Researcher: A tryptophan on one of the target's helices lies under the tip of this nanobody's CDR3. The target is an Activator of Hsp90 ATPase homologue 1/2-like C-terminal domain-containing protein, and numbering runs sequentially along each chain, with no antibody scheme.

Target: MKTTVQTLIDAPIAIVWQAWTTPSHICQWNFAADSWCCPAAEIDLREGGTFSYRMQARDGSMGFDFSGTFTNLIPGSALTFVMEDGREVQVILRQTKEGVLLEETFDNEDQHTAEQQRQGWQAILDNFKQHVESLRS

Starting nanobody: EVQLVESGGGLVQPGGSLRLSCAASGYTFSKYNMGWYRQAPGKGREFVAAIDRGYTTNYADSVKGRFTISRDNSKNTVYLQMNSLRAEDTAVYYCAAVSPDPIGLIYWGQGTQVTVSS

A model of the two together, with the target as the first chain:
Amino acid sequence: MKTTVQTLIDAPIAIVWQAWTTPSHICQWNFAADSWCCPAAEIDLREGGTFSYRMQARDGSMGFDFSGTFTNLIPGSALTFVMEDGREVQVILRQTKEGVLLEETFDNEDQHTAEQQRQGWQAILDNFKQHVESLRS
Amino acid sequence: EVQLVESGGGLVQPGGSLRLSCAASGYTFSKYNMGWYRQAPGKGREFVAAIDRGYTTNYADSVKGRFTISRDNSKNTVYLQMNSLRAEDTAVYYCAAVSPDPIGLIYWGQGTQVTVSS
Repeated sequence: MKTTVQTLIDAPIAIVWQAWTTPSHICQWNFAADSWCCPAAEIDLREGGTFSYRMQARDGSMGFDFSGTFTNLIPGSALTFVMEDGREVQVILRQTKEGVLLEETFDNEDQHTAEQQRQGWQAILDNFKQHVESLRS
Repeated sequence: EVQLVESGGGLVQPGGSLRLSCAASGYTFSKYNMGWYRQAPGKGREFVAAIDRGYTTNYADSVKGRFTISRDNSKNTVYLQMNSLRAEDTAVYYCAAVSPDPIGLIYWGQGTQVTVSS
């Protein structure tokens, strides 16, 4: 089963792509709640390349690595990766008159409700939008 | 279905030791980061110790040097060795597992009581 989340970003599509794929930007937005952070990111942006983003609770308690392998890449426009547990994620950027529409479609995991997962993945996109739009000021 | 079952709690005198175990099922144990939290009566749940899948450990300041977290991936089990126990260590101890996706969902066990009485 798959879930799609999305956000509309008021920024040039090249900047949206850069912010999605550059480690220093990824560390600023890649968390679902303010109680978490992403202190490190590594990315080899190519088909067959891997990424690893360190996810950490701000109170120092618990952390994990979010990792995957890119299986498809259309530079500036789309990417697909498979997470270490085998779930697939597809990200597509579309230029519209109102801004750049980012759509993220992920395979659900079986241990949590679809709505819990949707809310968490959407929260990360909301952080991404805020980060990218803050670059204009 | 993810299940975490804690055991090994009990009554102990100050200065004593206990070893907690957490048996895990319903997921690929070796891919998850594991931890222990505790909750004293009338207080919030607080972090105690964590061990990631690469065996890197982290401890709350209040337990450093007294507690040791470990994992045995062949038995799907995480342990907490508690030495030099104090009255302030009295709490329900919870095992935790963190989902390997970016939203950081946490699975909790039911808890095991540790009571340190003087």

How do they meet?

Modeller: Every structure and binding effect here is a prediction, with nothing measured. The binder's P102 and I103 rest on that tryptophan, the target's W121, while the binder's D101 and R53 form salt bridges with the target's R87 and E84. Each step edits the baseline, the best design so far.

Researcher: What does P102N do at the CDR3 tip?

Modeller: Predicted affinity is about unchanged, so the baseline stays. Asparagine lies against the target's F66, W121 and I124 just as proline does, and the binder's K31 picks up the target's E84. The proline ring appears replaceable.

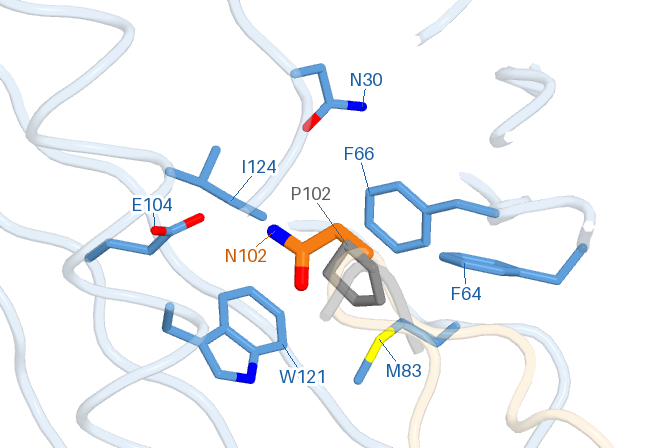
P102N near the target's F66, W121 and I124, with the old side chain gray, the new one orange and target residues blue. Dashes in these pictures mark polar contacts in a single prediction; the text follows the consensus of the predictions, so the two can differ.

Researcher: And D101K, next door?

Modeller: That is predicted to weaken binding greatly. Aspartate sits against the target's R87 and pairs with its charge, whereas the lysine variant has no reliable pose. Placing a positive charge beside arginine probably turns attraction into repulsion.

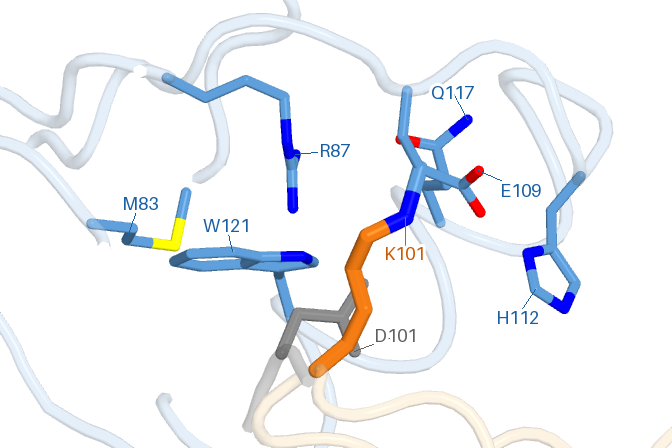
D101K with the target's R87, E109 and W121.

Researcher: How does P102T fare?

Modeller: It is expected to hurt. Proline's fit against the target's F66, W121 and I124 gives way to an uncertain placement. Since asparagine is tolerated, losing the ring is unlikely to be the whole reason; threonine's branching near the backbone may suit this turn poorly.

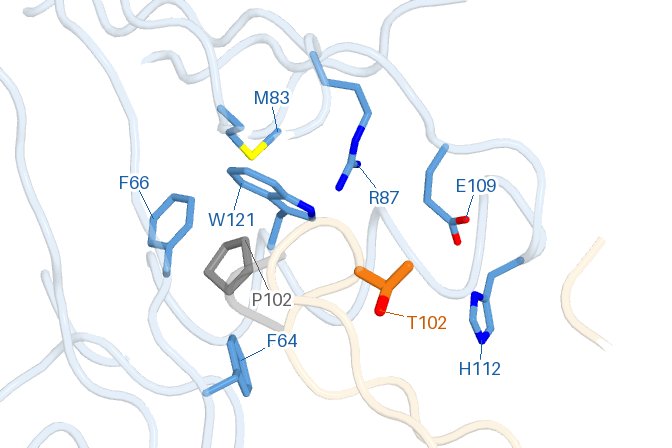
P102T laid onto the earlier design's pose, near the target's F64, F66 and W121.

Researcher: What about N33Y in CDR1?

Modeller: Predicted affinity barely moves, and the edit is left behind. Asparagine hydrogen-bonds to the backbone of the target's G63; tyrosine instead leans on F64 and bonds to the backbone of D65. Elsewhere, the binder's V2 and Y107 lose hydrogen bonds to the target's Q111 and E109, and I103 leaves the target's A32. Gains and losses may cancel.

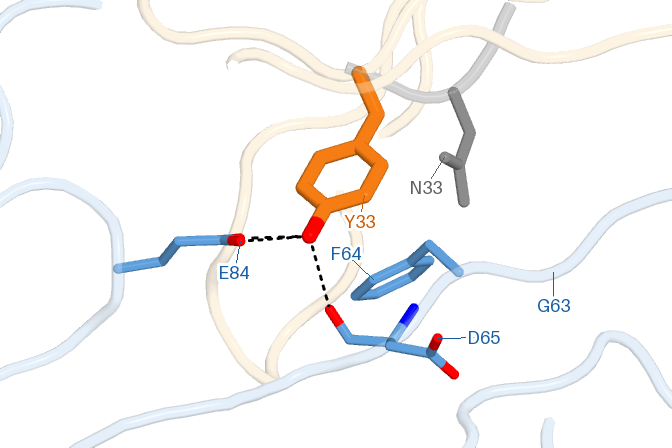
N33Y beside the target's G63, F64 and D65.

Researcher: And G26L, earlier in that loop?

Modeller: It is expected neither to help nor to hurt. Glycine has no lasting contact, and leucine only grazes the target's Q111, while the binder's V2 loses its backbone hydrogen bond there. The position seems too peripheral to offer much, and glycine stays.

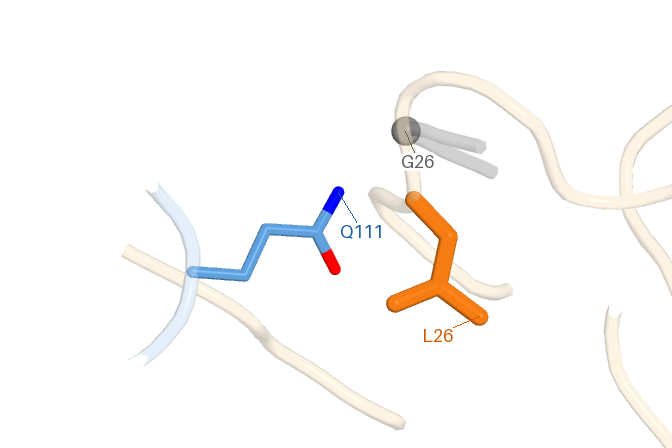
G26L near the target's Q111.

Researcher: What happens with D52T in CDR2?

Modeller: Predicted affinity is lower. Aspartate only brushes the target's R54, and the threonine variant cannot be placed with confidence. So light a contact does not explain the loss, though the negative charge may matter at a distance or help shape CDR2.

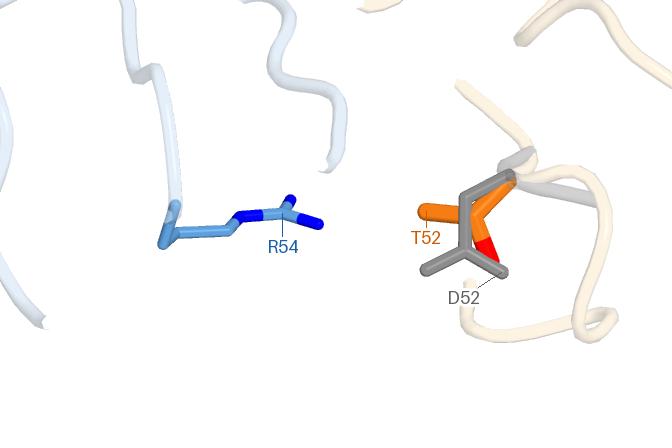
D52T laid onto the earlier design's pose, near the target's R54.

Researcher: Back in CDR3, what of S99I?

Modeller: There is no clear change in predicted affinity, so serine remains. It skims the target's F64, whereas isoleucine rests against E109. A hydrocarbon side chain presumably gains little from a charged neighbour.

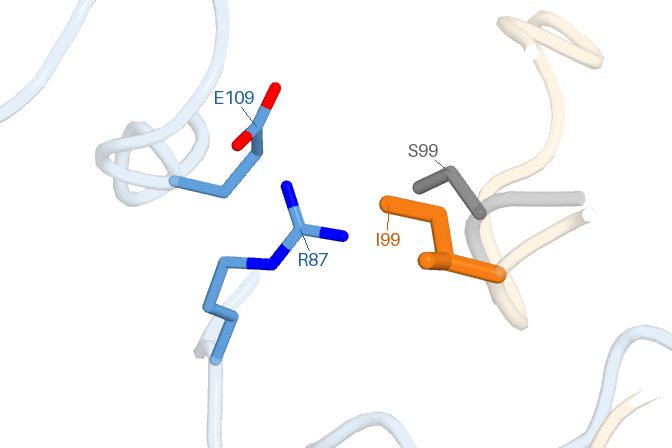
S99I with the target's R87 and E109.

Researcher: And L105R, further along?

Modeller: It is predicted to weaken binding. Leucine lies against the target's H112, and with arginine no dependable pose emerges. A long, charged side chain may be a poor substitute for a compact nonpolar one against that ring.

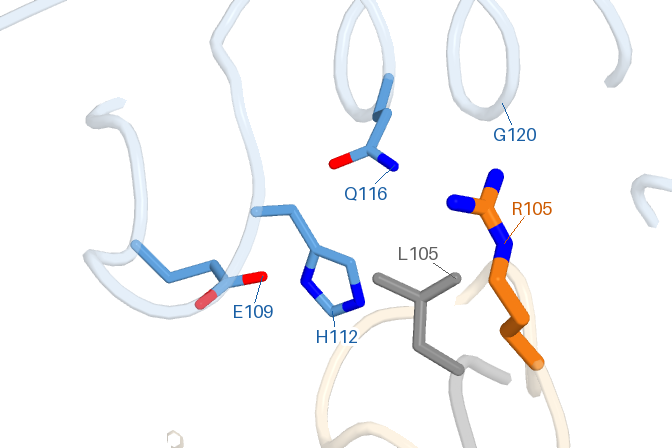
L105R near the target's E109, H112 and Q116.

Researcher: What does N33V give in CDR1?

Modeller: Predicted affinity is higher, and this becomes the baseline. Valine trades the hydrogen bond to the target's G63 backbone for nonpolar contact with F64, and the binder's V2 loses its bond to the target's Q111. Tyrosine also reaches F64 without a net benefit, so valine's advantage may be that it fits with less disturbance to CDR3.

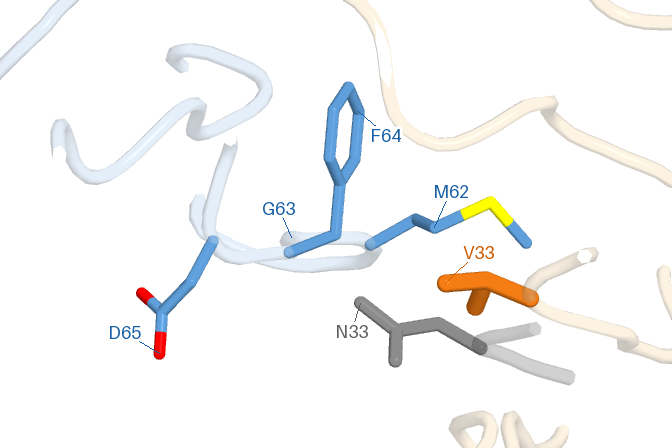
N33V beside the target's M62, G63 and F64.

Researcher: With valine in place, how does I103P do?

Modeller: It is expected to hurt badly. Isoleucine nestles among the target's A32, Q117, G120 and W121, and the proline variant has no trustworthy pose. Glycine's lack of a side chain leaves room on that helix, which isoleucine appears to fill. Proline probably falls short and may also distort the loop.

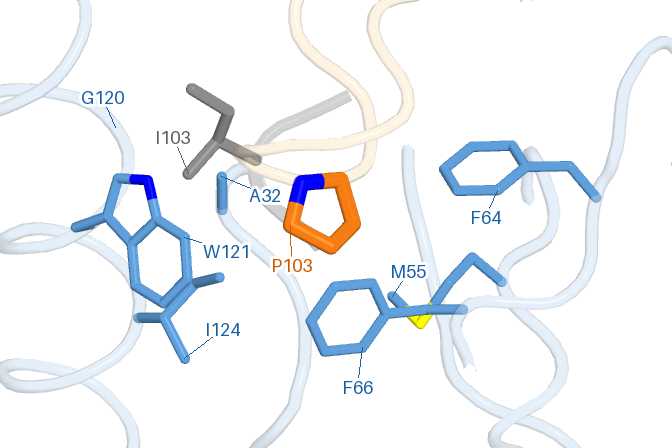
I103P among the target's A32, G120, W121 and I124.

Researcher: What about L105E?

Modeller: This edit is predicted to weaken binding. In the current baseline, leucine covers the target's H112 and Q116; glutamate swaps that for a hydrogen bond to H112. The binder's V2, D101 and I103 also lose close contact with the target's Q111, R87 and Q117, respectively. With both charges faring worse, nonpolar packing seems to be what this position supplies.

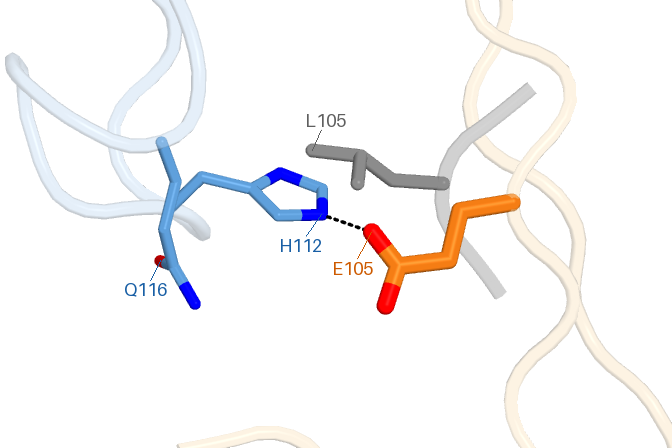
L105E with the target's H112 and Q116.

Researcher: And S99L?

Modeller: Predicted affinity stays about level, and the baseline holds. Serine here lightly touches the target's F64, R87 and E109, while leucine settles against E109. As with isoleucine, extra bulk makes a contact without an evident benefit.

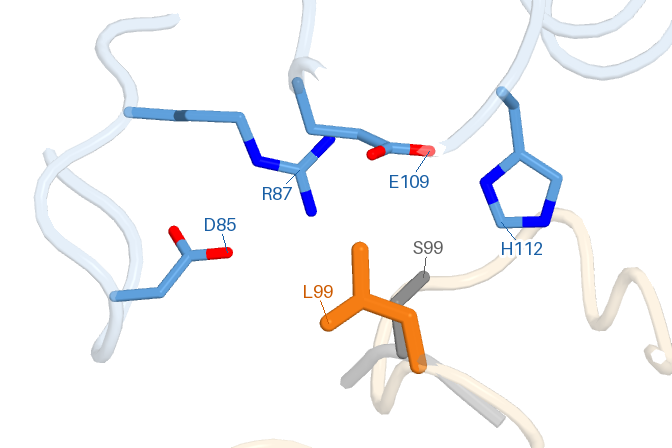
S99L near the target's D85, R87 and E109.

Researcher: What comes of G104P in CDR3?

Modeller: It is expected to help, and joins N33V in the baseline. Glycine hardly reaches the target's W36, but proline sits against it. The binder's V2 regains its backbone hydrogen bond to the target's Q111. D101 no longer presses on the target's R87, though their salt bridge survives, and P102 slips off the target's I124. Proline rings pair well with aromatic faces, and a stiffer loop may contribute too.

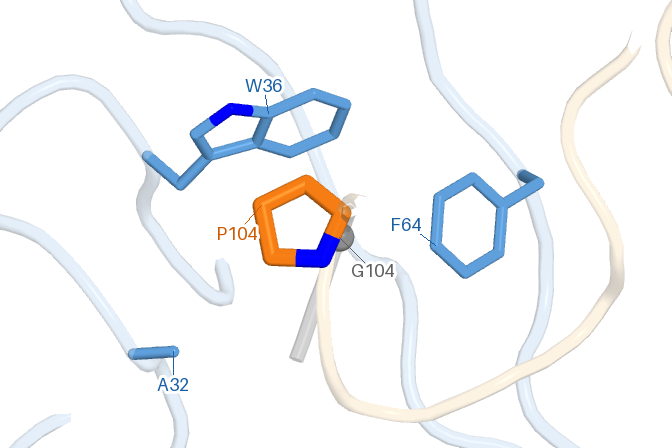
G104P beside the target's A32, W36 and F64.

Researcher: How does D101L compare with that baseline?

Modeller: Its predicted affinity is lower. The salt bridge to the target's R87 disappears, and leucine lies against E109 instead. The binder's Y107 shifts its hydrogen bond from the target's E109 to the Q111 backbone, V2 loses its bond to Q111, and I103 leaves the target's A32. Taken with the larger loss for lysine, this suggests that the negative charge matters.

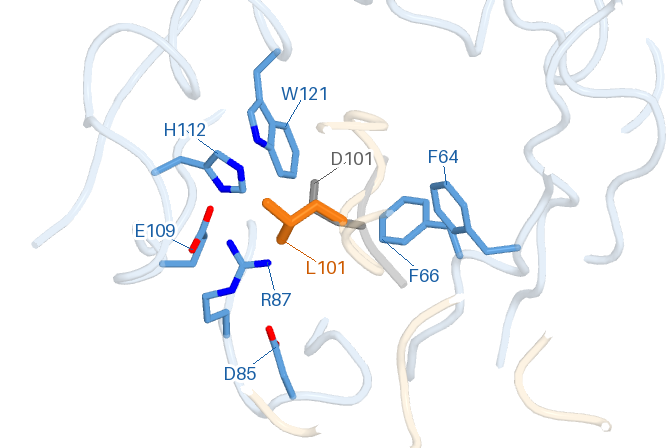
D101L with the target's R87, E109 and H112.

Researcher: And Y107D, at the base of CDR3?

Modeller: That is predicted to strengthen binding greatly, and it is carried forward. Tyrosine hydrogen-bonds to the target's E109 and lies across Q111 and H112. Aspartate gives those up for a hydrogen bond to H112, and the binder's A50 loses touch with the target's M62. A short carboxylate may meet the histidine well while leaving the packing by the binder's L105 intact, but the contacts alone do not explain so large a gain.

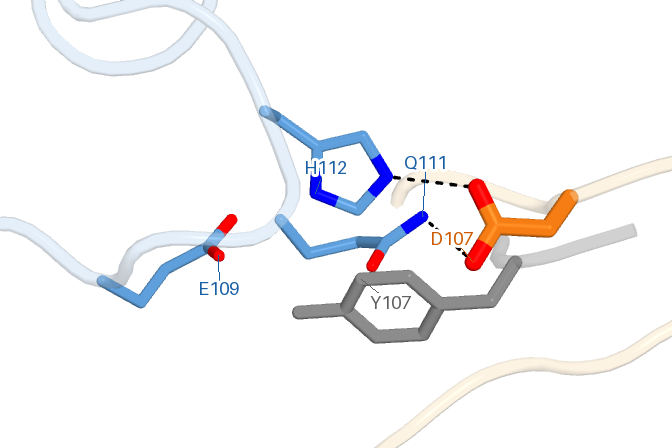
Y107D near the target's E109, Q111 and H112.

Researcher: Where does that leave the design?

Modeller: The best design combines N33V, G104P and Y107D. Its predicted affinity is far higher than the starting nanobody's, and its modelled interface is confident.

Final nanobody: EVQLVESGGGLVQPGGSLRLSCAASGYTFSKYVMGWYRQAPGKGREFVAAIDRGYTTNYADSVKGRFTISRDNSKNTVYLQMNSLRAEDTAVYYCAAVSPDPIPLIDWGQGTQVTVSS

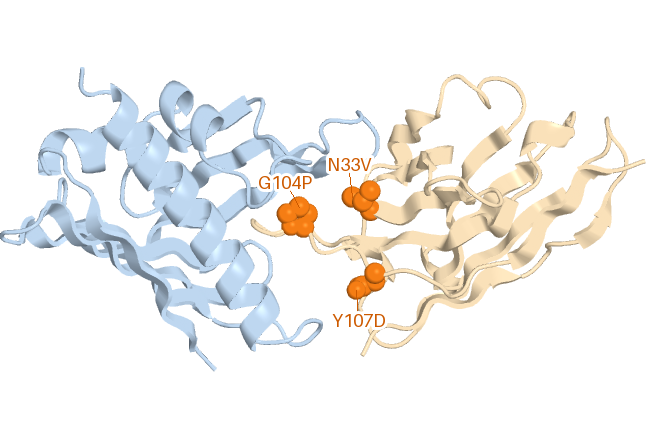
The whole final complex, with the target pale blue, the binder pale orange and the side chains that differ from the start as orange spheres.

Researcher: So what does this target want from a binder?

Modeller: The predictions favor a nonpolar CDR3 tip fitted to the target's aromatic residues. In the final model, the binder's P102 lies on F66 and W121, I103 fills the space by G120 and W121, and P104 meets W36 and F64. The binder's V33, V98 and P100 cover the target's M62 and F64, with a small nonpolar side chain preferred at 33.

Around that core, they favor aspartate at binder position 101 for the target's R87, and leucine at 105 with aspartate at 107 for the target's H112. The binder's R53 pairs with the target's E84, and its Y37, F47 and N58 hold the target's loop around S61, though no step tests these.

The predictions argue against lysine or leucine at binder position 101, threonine at 52 or 102, proline at 103, and either charge at 105. Larger hydrophobic side chains at 26 and 99 bring no clear predicted gain.